Mutational steps in an antibody Fv designed against a molybdopterin synthase subunit

The starting design was an antibody Fv modelled against the molybdopterin synthase sulfur carrier subunit from the Bacteroidota/Chlorobiota group. It sat across the target's strands, a loop and a helical surface, mainly through its heavy chain. All structures and binding outcomes described here were computed predictions, not measurements.

Target sequence: MKINIRYFGPAREAVGIEIEEMIVSTGISVAGLRELLLEQHPHFSTLAGASRFAVNMDYALDSDIIPEGAEVAVIPPVAGG

Starting design: VH: QVQLVQSGAEVKKPGSSVKVSCKASGGYDGVLTISWVRQAPGQGLEWMGWIIVYDGDTNYAQKFQGRVIITADESSNTAYMELNSLKSEDTAVYYCAKGLNPRLIGGRLYPQHIFAIWGQGTMVTVSS VL: DIVLTQTPLSLPVSLGDQASISCRSSQSLLHSDGNNYLHWYLQKPGQSPKLLIYKASNRASGVPDRFSGSGSGTDFTLKISRVEAEDLGVYFCSQSLSSTSATFGAGTKLELK

The two are predicted to dock like this:
Amino acid sequence: MKINIRYFGPAREAVGIEIEEMIVSTGISVAGLRELLLEQHPHFSTLAGASRFAVNMDYALDSDIIPEGAEVAVIPPVAGG
Amino acid sequence: QVQLVQSGAEVKKPGSSVKVSCKASGGYDGVLTISWVRQAPGQGLEWMGWIIVYDGDTNYAQKFQGRVIITADESSNTAYMELNSLKSEDTAVYYCAKGLNPRLIGGRLYPQHIFAIWGQGTMVTVSS
Amino acid sequence: DIVLTQTPLSLPVSLGDQASISCRSSQSLLHSDGNNYLHWYLQKPGQSPKLLIYKASNRASGVPDRFSGSGSGTDFTLKISRVEAEDLGVYFCSQSLSSTSATFGAGTKLELK
């Protein structure tokens, strides 16, 4: 299934792009996507565990299933500086 | 956690064909991309081609174009490599290997050939 | 076609030595995404290759920190800070700059003196 991923703040800088389309397995969880993004973007590794994911504008748990055609936001922690 | 298990060793005569299977198990959240790599006895590694199991798209190294056919069965997560018109020089261990999740650019998938997971290898011996 | 040249082809060592293996590419392996698509594999006798380093300097999961990769463009190095018996075998560099090709170096055999 196809999904869209948007990277915010430091995550966008680490990955080097703002928006990415990706084909993933149907039934993938937020945790599964986190692992694929770590594999795909090695420079994201320092942010990955601390970043929150939103699925279609709703903050999601790692166990949540991502629906087909979803927009996923990768939101790093708020940096104090 | 993906594992690649290949079919058993084969002994073939010159001019015949061989078909080696590679079954992926253990689940993968990305798109399976399987490459075939061979190694003649005492020699280095030689990439033969890839398949994207999701849509059956393939690409072959120029050296093997016209002799190799790579196919897949998505329902069983199994890739196959068939090499035709065998010669003694084709005696080698044949590996399947999984690449990283392919990049999606302009609606097209582009495999990444970083092989973290390999099958156990299949010895193919070509002798008269 | 991209040609990878490894040196040396044979590297005799004693356990505990530092080892250094070079891989030189006929073309730059620096991709527009900022990564160098040069990877290192170890093949022990009778085994499948094992990924050690990917994209020049990133250790694969489970690879000890005595392995390090460096380099950019056309010149790359794999270093082992203290060779252990389990490190013996043949080391291959590999490039994957394009999805339409992948090539391997000829290998460097790391062996006891």

Binder residues carry H: or L: for the heavy or light chain, target residues have no prefix, and numbering is sequential along each chain. In CDR-H1, H:Tyr28 and H:Asp29 held the target loop at Ser25. H:Val31, H:Tyr54, H:Leu104 and H:Leu109 gathered around Ile23 on a strand. On the helical surface, H:Leu100 met Glu39, H:Gln112 hydrogen-bonded to Gln40, and L:Tyr54 and L:Asn58 rested against Pro42. Each step mutated the baseline, meaning the best design so far.

1. H:D29L replaced an aspartate that lay against Ile28 and hydrogen-bonded through its backbone to Ser25. The prediction was that binding fell sharply, and the baseline stood. No reliable pose emerged. Leucine retains the same backbone groups, so the side chain may have mattered by shaping the loop.

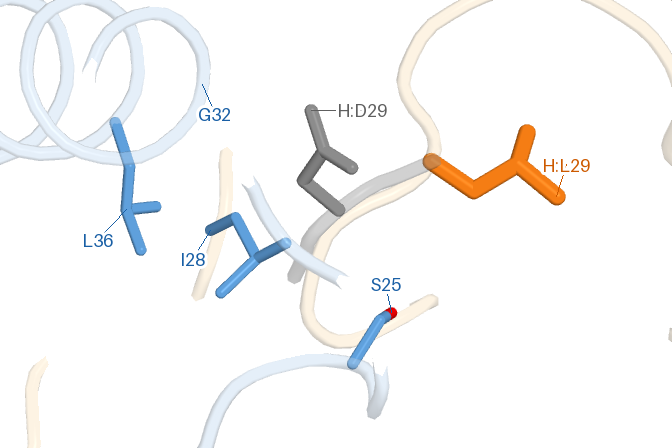
H:D29L beside Ser25, Ile28 and Leu36, with the old side chain gray, the new one orange and target residues blue. Here and below, any dashes link polar atoms that lie close in one sampled model; the discussion ignores those that don't recur across predictions.

2. H:D57E lengthened a CDR-H2 side chain that had no persistent target contact. The mutation was predicted to make the Fv a stronger binder, and it entered the baseline. The glutamate made no lasting contact either, but the H:Asn101 backbone gained a hydrogen bond to Glu39, suggesting an indirect effect.

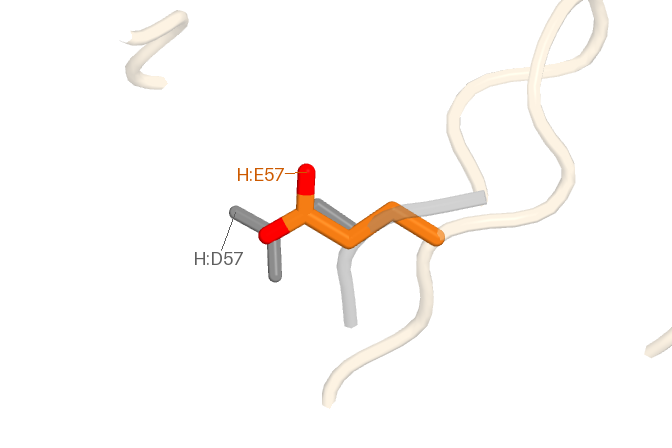
H:D57E, with no target residue near enough to draw.

3. H:D29F/G30L/L104E changed the aspartate touching Ser25, Ile28 and now Leu36, a glycine grazing Ser25 and Leu36, and a CDR-H3 leucine spanning Lys2, Glu21, Met22 and Ile23. In the model, the variant greatly underperformed the baseline and was dropped. It could not be placed with confidence. Crowding in CDR-H1 and a negative charge near Glu21 were both plausible causes.

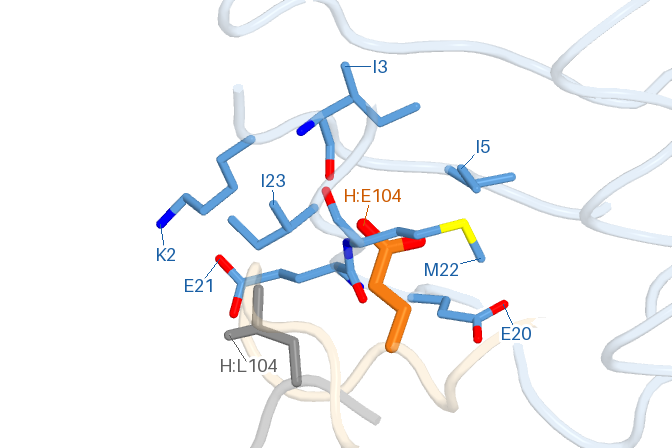
H:L104E laid onto the earlier pose, near Lys2, Glu21, Met22 and Ile23.

4. H:K98R exchanged a CDR-H3 lysine that formed a salt bridge with Glu39 in the baseline. It diminished predicted affinity and was not retained. Arginine preserved the bridge, but the H:Asn101 bond to Glu39 disappeared, perhaps because the broader guanidinium group fitted these particular surroundings differently.

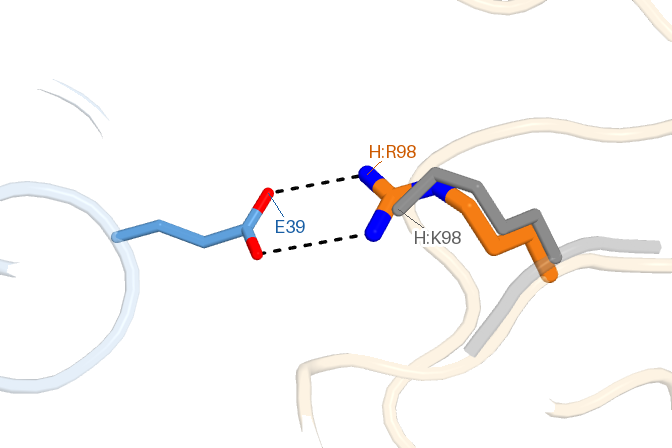
H:K98R beside Glu39.

5. H:Y28N removed a ring that lay on Leu36, at a residue hydrogen-bonded to Glu39 and, through its backbone, to Ser25. Computed binding went down, leaving the baseline unchanged. Asparagine kept only the Ser25 bond, and H:Asn101 lost its bond to Glu39. The short polar side chain probably could not reach across the helix.

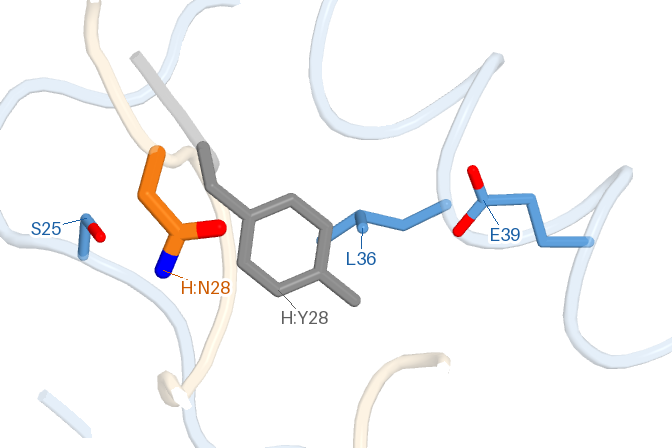
H:Y28N with Ser25, Leu36 and Glu39.

6. H:A116L/L:T100E altered positions in CDR-H3 and CDR-L3, neither in regular contact with the target. The pair rendered the Fv a better predicted binder and was carried forward. H:Leu116 now reached Glu39, whereas L:Glu100 made no stable contact. H:Tyr54 settled against Ile23, and H:Asn101 against Leu36 and Gln40. Contacts from H:Asp29 to Leu36, L:Lys55 to the Gln40 backbone and L:Asn58 to Pro42 were lost. Leucine may have filled space beside the glutamate's aliphatic stem, although neither mutation was tested alone.

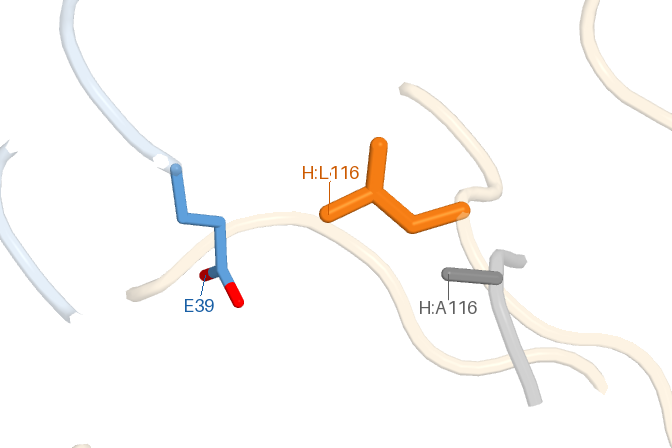
H:A116L beside Glu39.

7. H:Y28F/L116P changed the tyrosine contacting Ser25, Leu36 and Glu39, together with the leucine newly resting on Glu39. Modelled affinity diminished greatly, and the pair was discarded. With no dependable pose, the cause remained open: phenylalanine lacks the tyrosine hydroxyl, while proline could have distorted the base of CDR-H3.

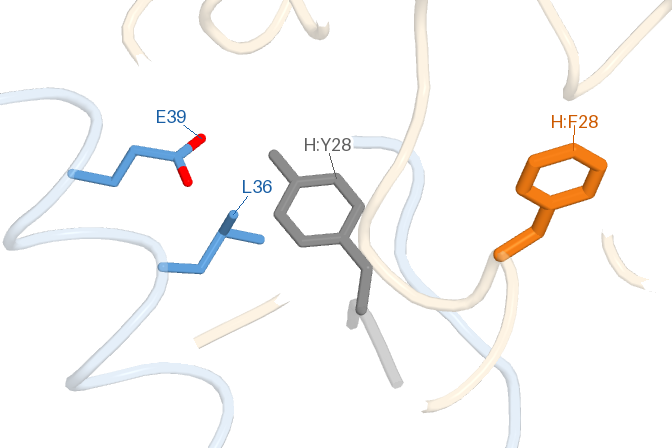
H:Y28F laid onto the earlier pose, with Leu36 and Glu39.

8. H:K98R/H:H113I/L:S96G combined a change at the lysine paired with Glu39 with mutations at two residues, in CDR-H3 and CDR-L3, that lacked persistent target contacts. The variant was predicted to outperform the baseline and replaced it. Arginine kept the salt bridge, and the other two residues still made no lasting contact. H:Asn101 gained a hydrogen bond to the Ile23 backbone, L:Tyr54 gained one to the Glu39 backbone, and L:Asn58 returned to Pro42. Meanwhile H:Tyr28 released Glu39 and H:Tyr54 left Ile23. Since H:K98R alone had been unfavorable earlier, the gain probably depended on its companions or on the changed baseline.

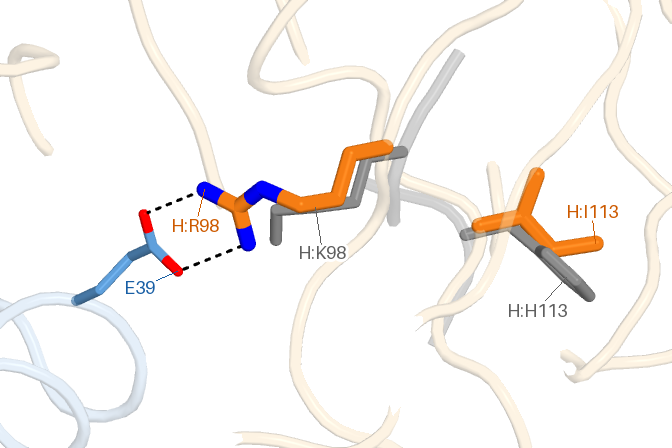
H:K98R/H113I with Glu39.

9. H:Y28V/D29R replaced both residues whose backbones bonded to Ser25, the tyrosine also touching Leu36 and the aspartate Ile28. The computed call was weaker binding, so the baseline remained. The Ser25 bonds survived, arginine lay against Gly32 and Glu35, and H:Tyr54 regained Ile23, but valine did not reach Leu36. As with asparagine at H:28, losing the ring's packing was a likely cost, though arginine may have contributed.

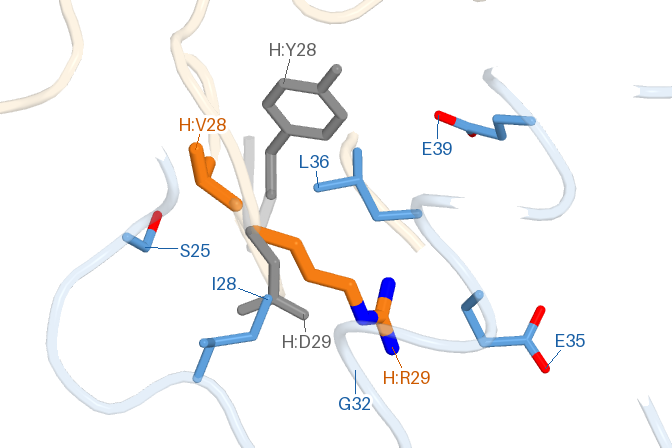
H:Y28V/D29R among Ser25, Ile28, Gly32, Glu35 and Leu36.

10. H:L104E/L109F/L116M changed three leucines, which respectively covered the strand patch of Lys2 and Glu21 to Ile23, touched Ile23, and met Glu39. The set was expected to make the Fv a far weaker binder and was rejected. Phenylalanine and methionine maintained their predecessors' contacts, whereas H:Glu104 lost the packing and sat close to Glu21. Repulsion and lost hydrophobic cover offered the likeliest explanation, although this mutation was not isolated.

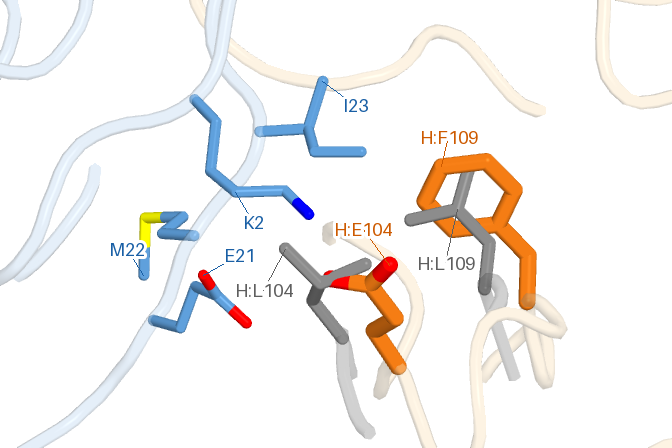
H:L104E/L109F with Lys2, Glu21, Met22 and Ile23.

11. H:R98G/L:Y54H/L:N58G replaced the arginine paired with Glu39, the framework tyrosine that bonded to the Glu39 backbone and touched Pro42, and the CDR-L2 asparagine also on Pro42. On computed binding, the variant fell far below the baseline and was set aside. No trustworthy pose resulted, possibly because several supports along the helical surface were disturbed at once.

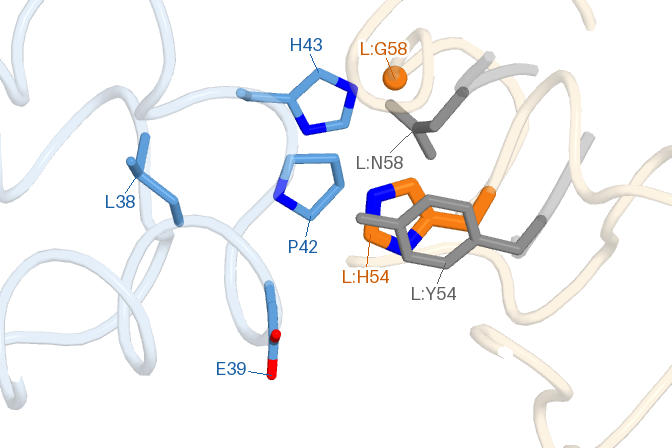
L:Y54H/N58G near Leu38, Glu39, Pro42 and His43.

12. H:L104P/L109V altered the leucine spanning the strand patch and its partner on Ile23. Predicted affinity dropped steeply, and neither mutation was kept. Proline touched Glu21 and Ile23 but lost Lys2 and Met22, and valine only grazed Ile23, while H:Asp29 picked up Leu36. The shorter side chains apparently covered too little of the strands.

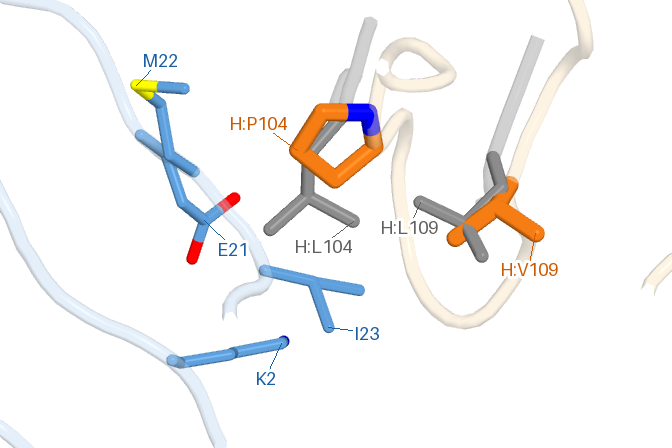
H:L104P/L109V with Lys2, Glu21, Met22 and Ile23.

13. H:L100Q put a polar amide in place of the CDR-H3 leucine lying against Glu39. The model's verdict was much weaker binding, and the leucine stayed. Glutamine hydrogen-bonded to the Glu39 backbone, but the pose shifted and L:Tyr54 lost its own bond there. The new bond seemed a poor exchange for nonpolar packing and the light-chain interaction.

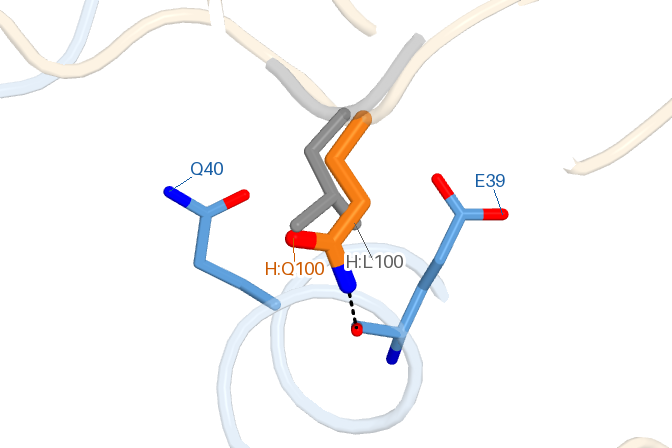
H:L100Q beside Glu39 and Gln40.

14. H:Y28W enlarged the aromatic residue that rested on Leu36 and bonded through its backbone to Ser25. The mutation was predicted to leave the Fv far less able to bind and was not adopted. The complex had no well-defined pose. The bulkier indole may not have fitted, suggesting that aromatic character alone was insufficient.

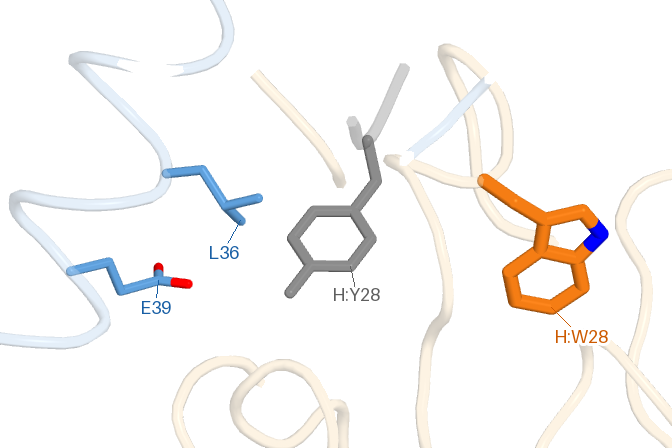
H:Y28W laid onto the earlier pose, with Leu36 and Glu39.

15. H:L100R/H:L104I/L:Y54M changed a leucine on Glu39, the leucine on the strand patch, and the tyrosine contacting Glu39 and Pro42. As modelled, the variant trailed the baseline by a wide margin and was dropped. Its contacts could not be reliably assigned. A charge at a packing site, altered branching over the strands or loss of the tyrosine could each have been responsible.

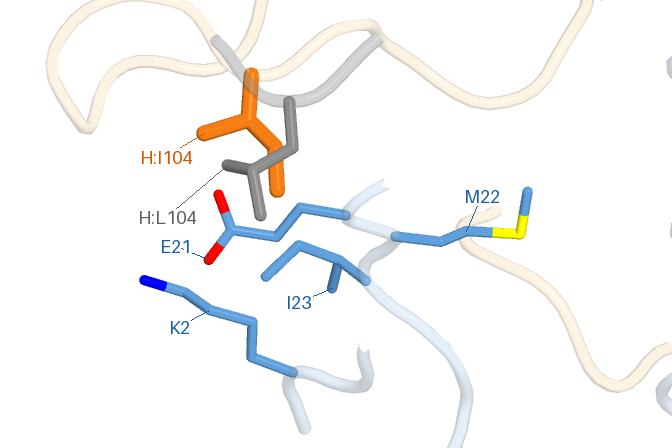
H:L104I with Lys2, Glu21, Met22 and Ile23.

16. H:G30Q/L104F/L116Y enlarged the glycine skimming Ser25 and Leu36, the leucine over the strands, and a leucine on Glu39. The combination severely reduced computed affinity, so the baseline held. No convincing pose was found. Steric crowding was plausible but could not be traced to one position.

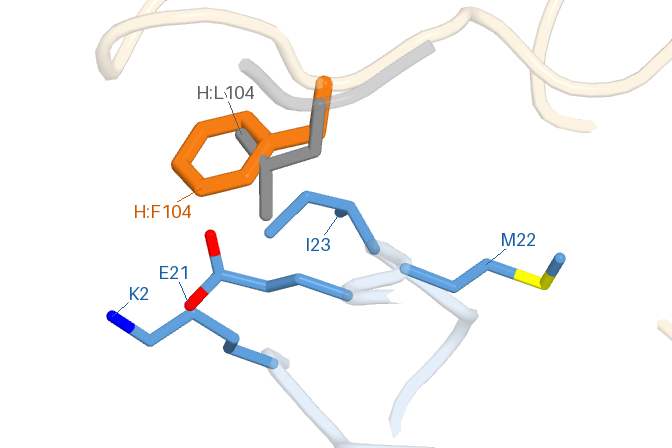
H:L104F with Lys2, Glu21, Met22 and Ile23.

The best design was the one from step 8, carrying H:D57E/K98R/H113I/A116L and L:S96G/T100E. It was predicted to bind far better than the starting Fv, and its interface was modelled with confidence.

Final design: VH: QVQLVQSGAEVKKPGSSVKVSCKASGGYDGVLTISWVRQAPGQGLEWMGWIIVYDGETNYAQKFQGRVIITADESSNTAYMELNSLKSEDTAVYYCARGLNPRLIGGRLYPQIIFLIWGQGTMVTVSS VL: DIVLTQTPLSLPVSLGDQASISCRSSQSLLHSDGNNYLHWYLQKPGQSPKLLIYKASNRASGVPDRFSGSGSGTDFTLKISRVEAEDLGVYFCSQGLSSESATFGAGTKLELK

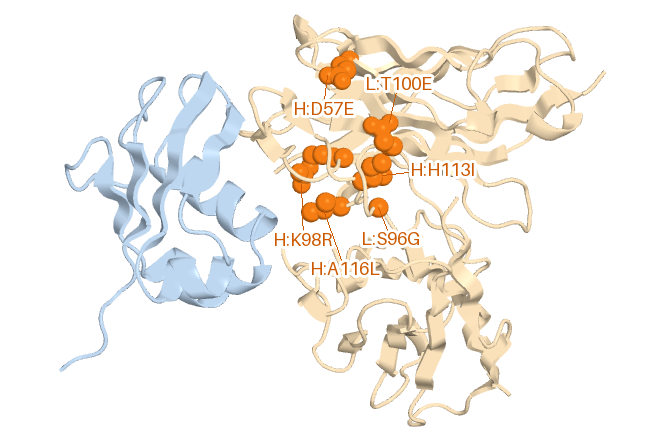
The final complex, with the target pale blue, the binder pale orange and side chains that differ from the start as orange spheres.

Overall, the predictions favored a binder that engaged three neighboring surfaces. On the strands, they favored aliphatic cover around Ile23 from H:Val31, H:Leu104 and H:Leu109, with H:Asn101 bonding to the target backbone. At the loop, they favored backbone bonds to Ser25 from H:Tyr28 and H:Asp29, with the tyrosine ring on Leu36. On the helical surface, Glu39 was best met by a positive charge at H:98 and leucines at H:100 and H:116, while L:Tyr54 bonded to its backbone and joined L:Asn58 on Pro42.

Single mutations argued against asparagine or tryptophan at H:28, leucine at H:29 and glutamine at H:100. Combined mutations argued, less specifically, against an acid near Glu21, shorter side chains over the strands, proline at H:104 or H:116, and bulk at H:30. Every predicted gain left the existing nonpolar contact residues in place and included a mutation at a position that had not been in regular contact with the target.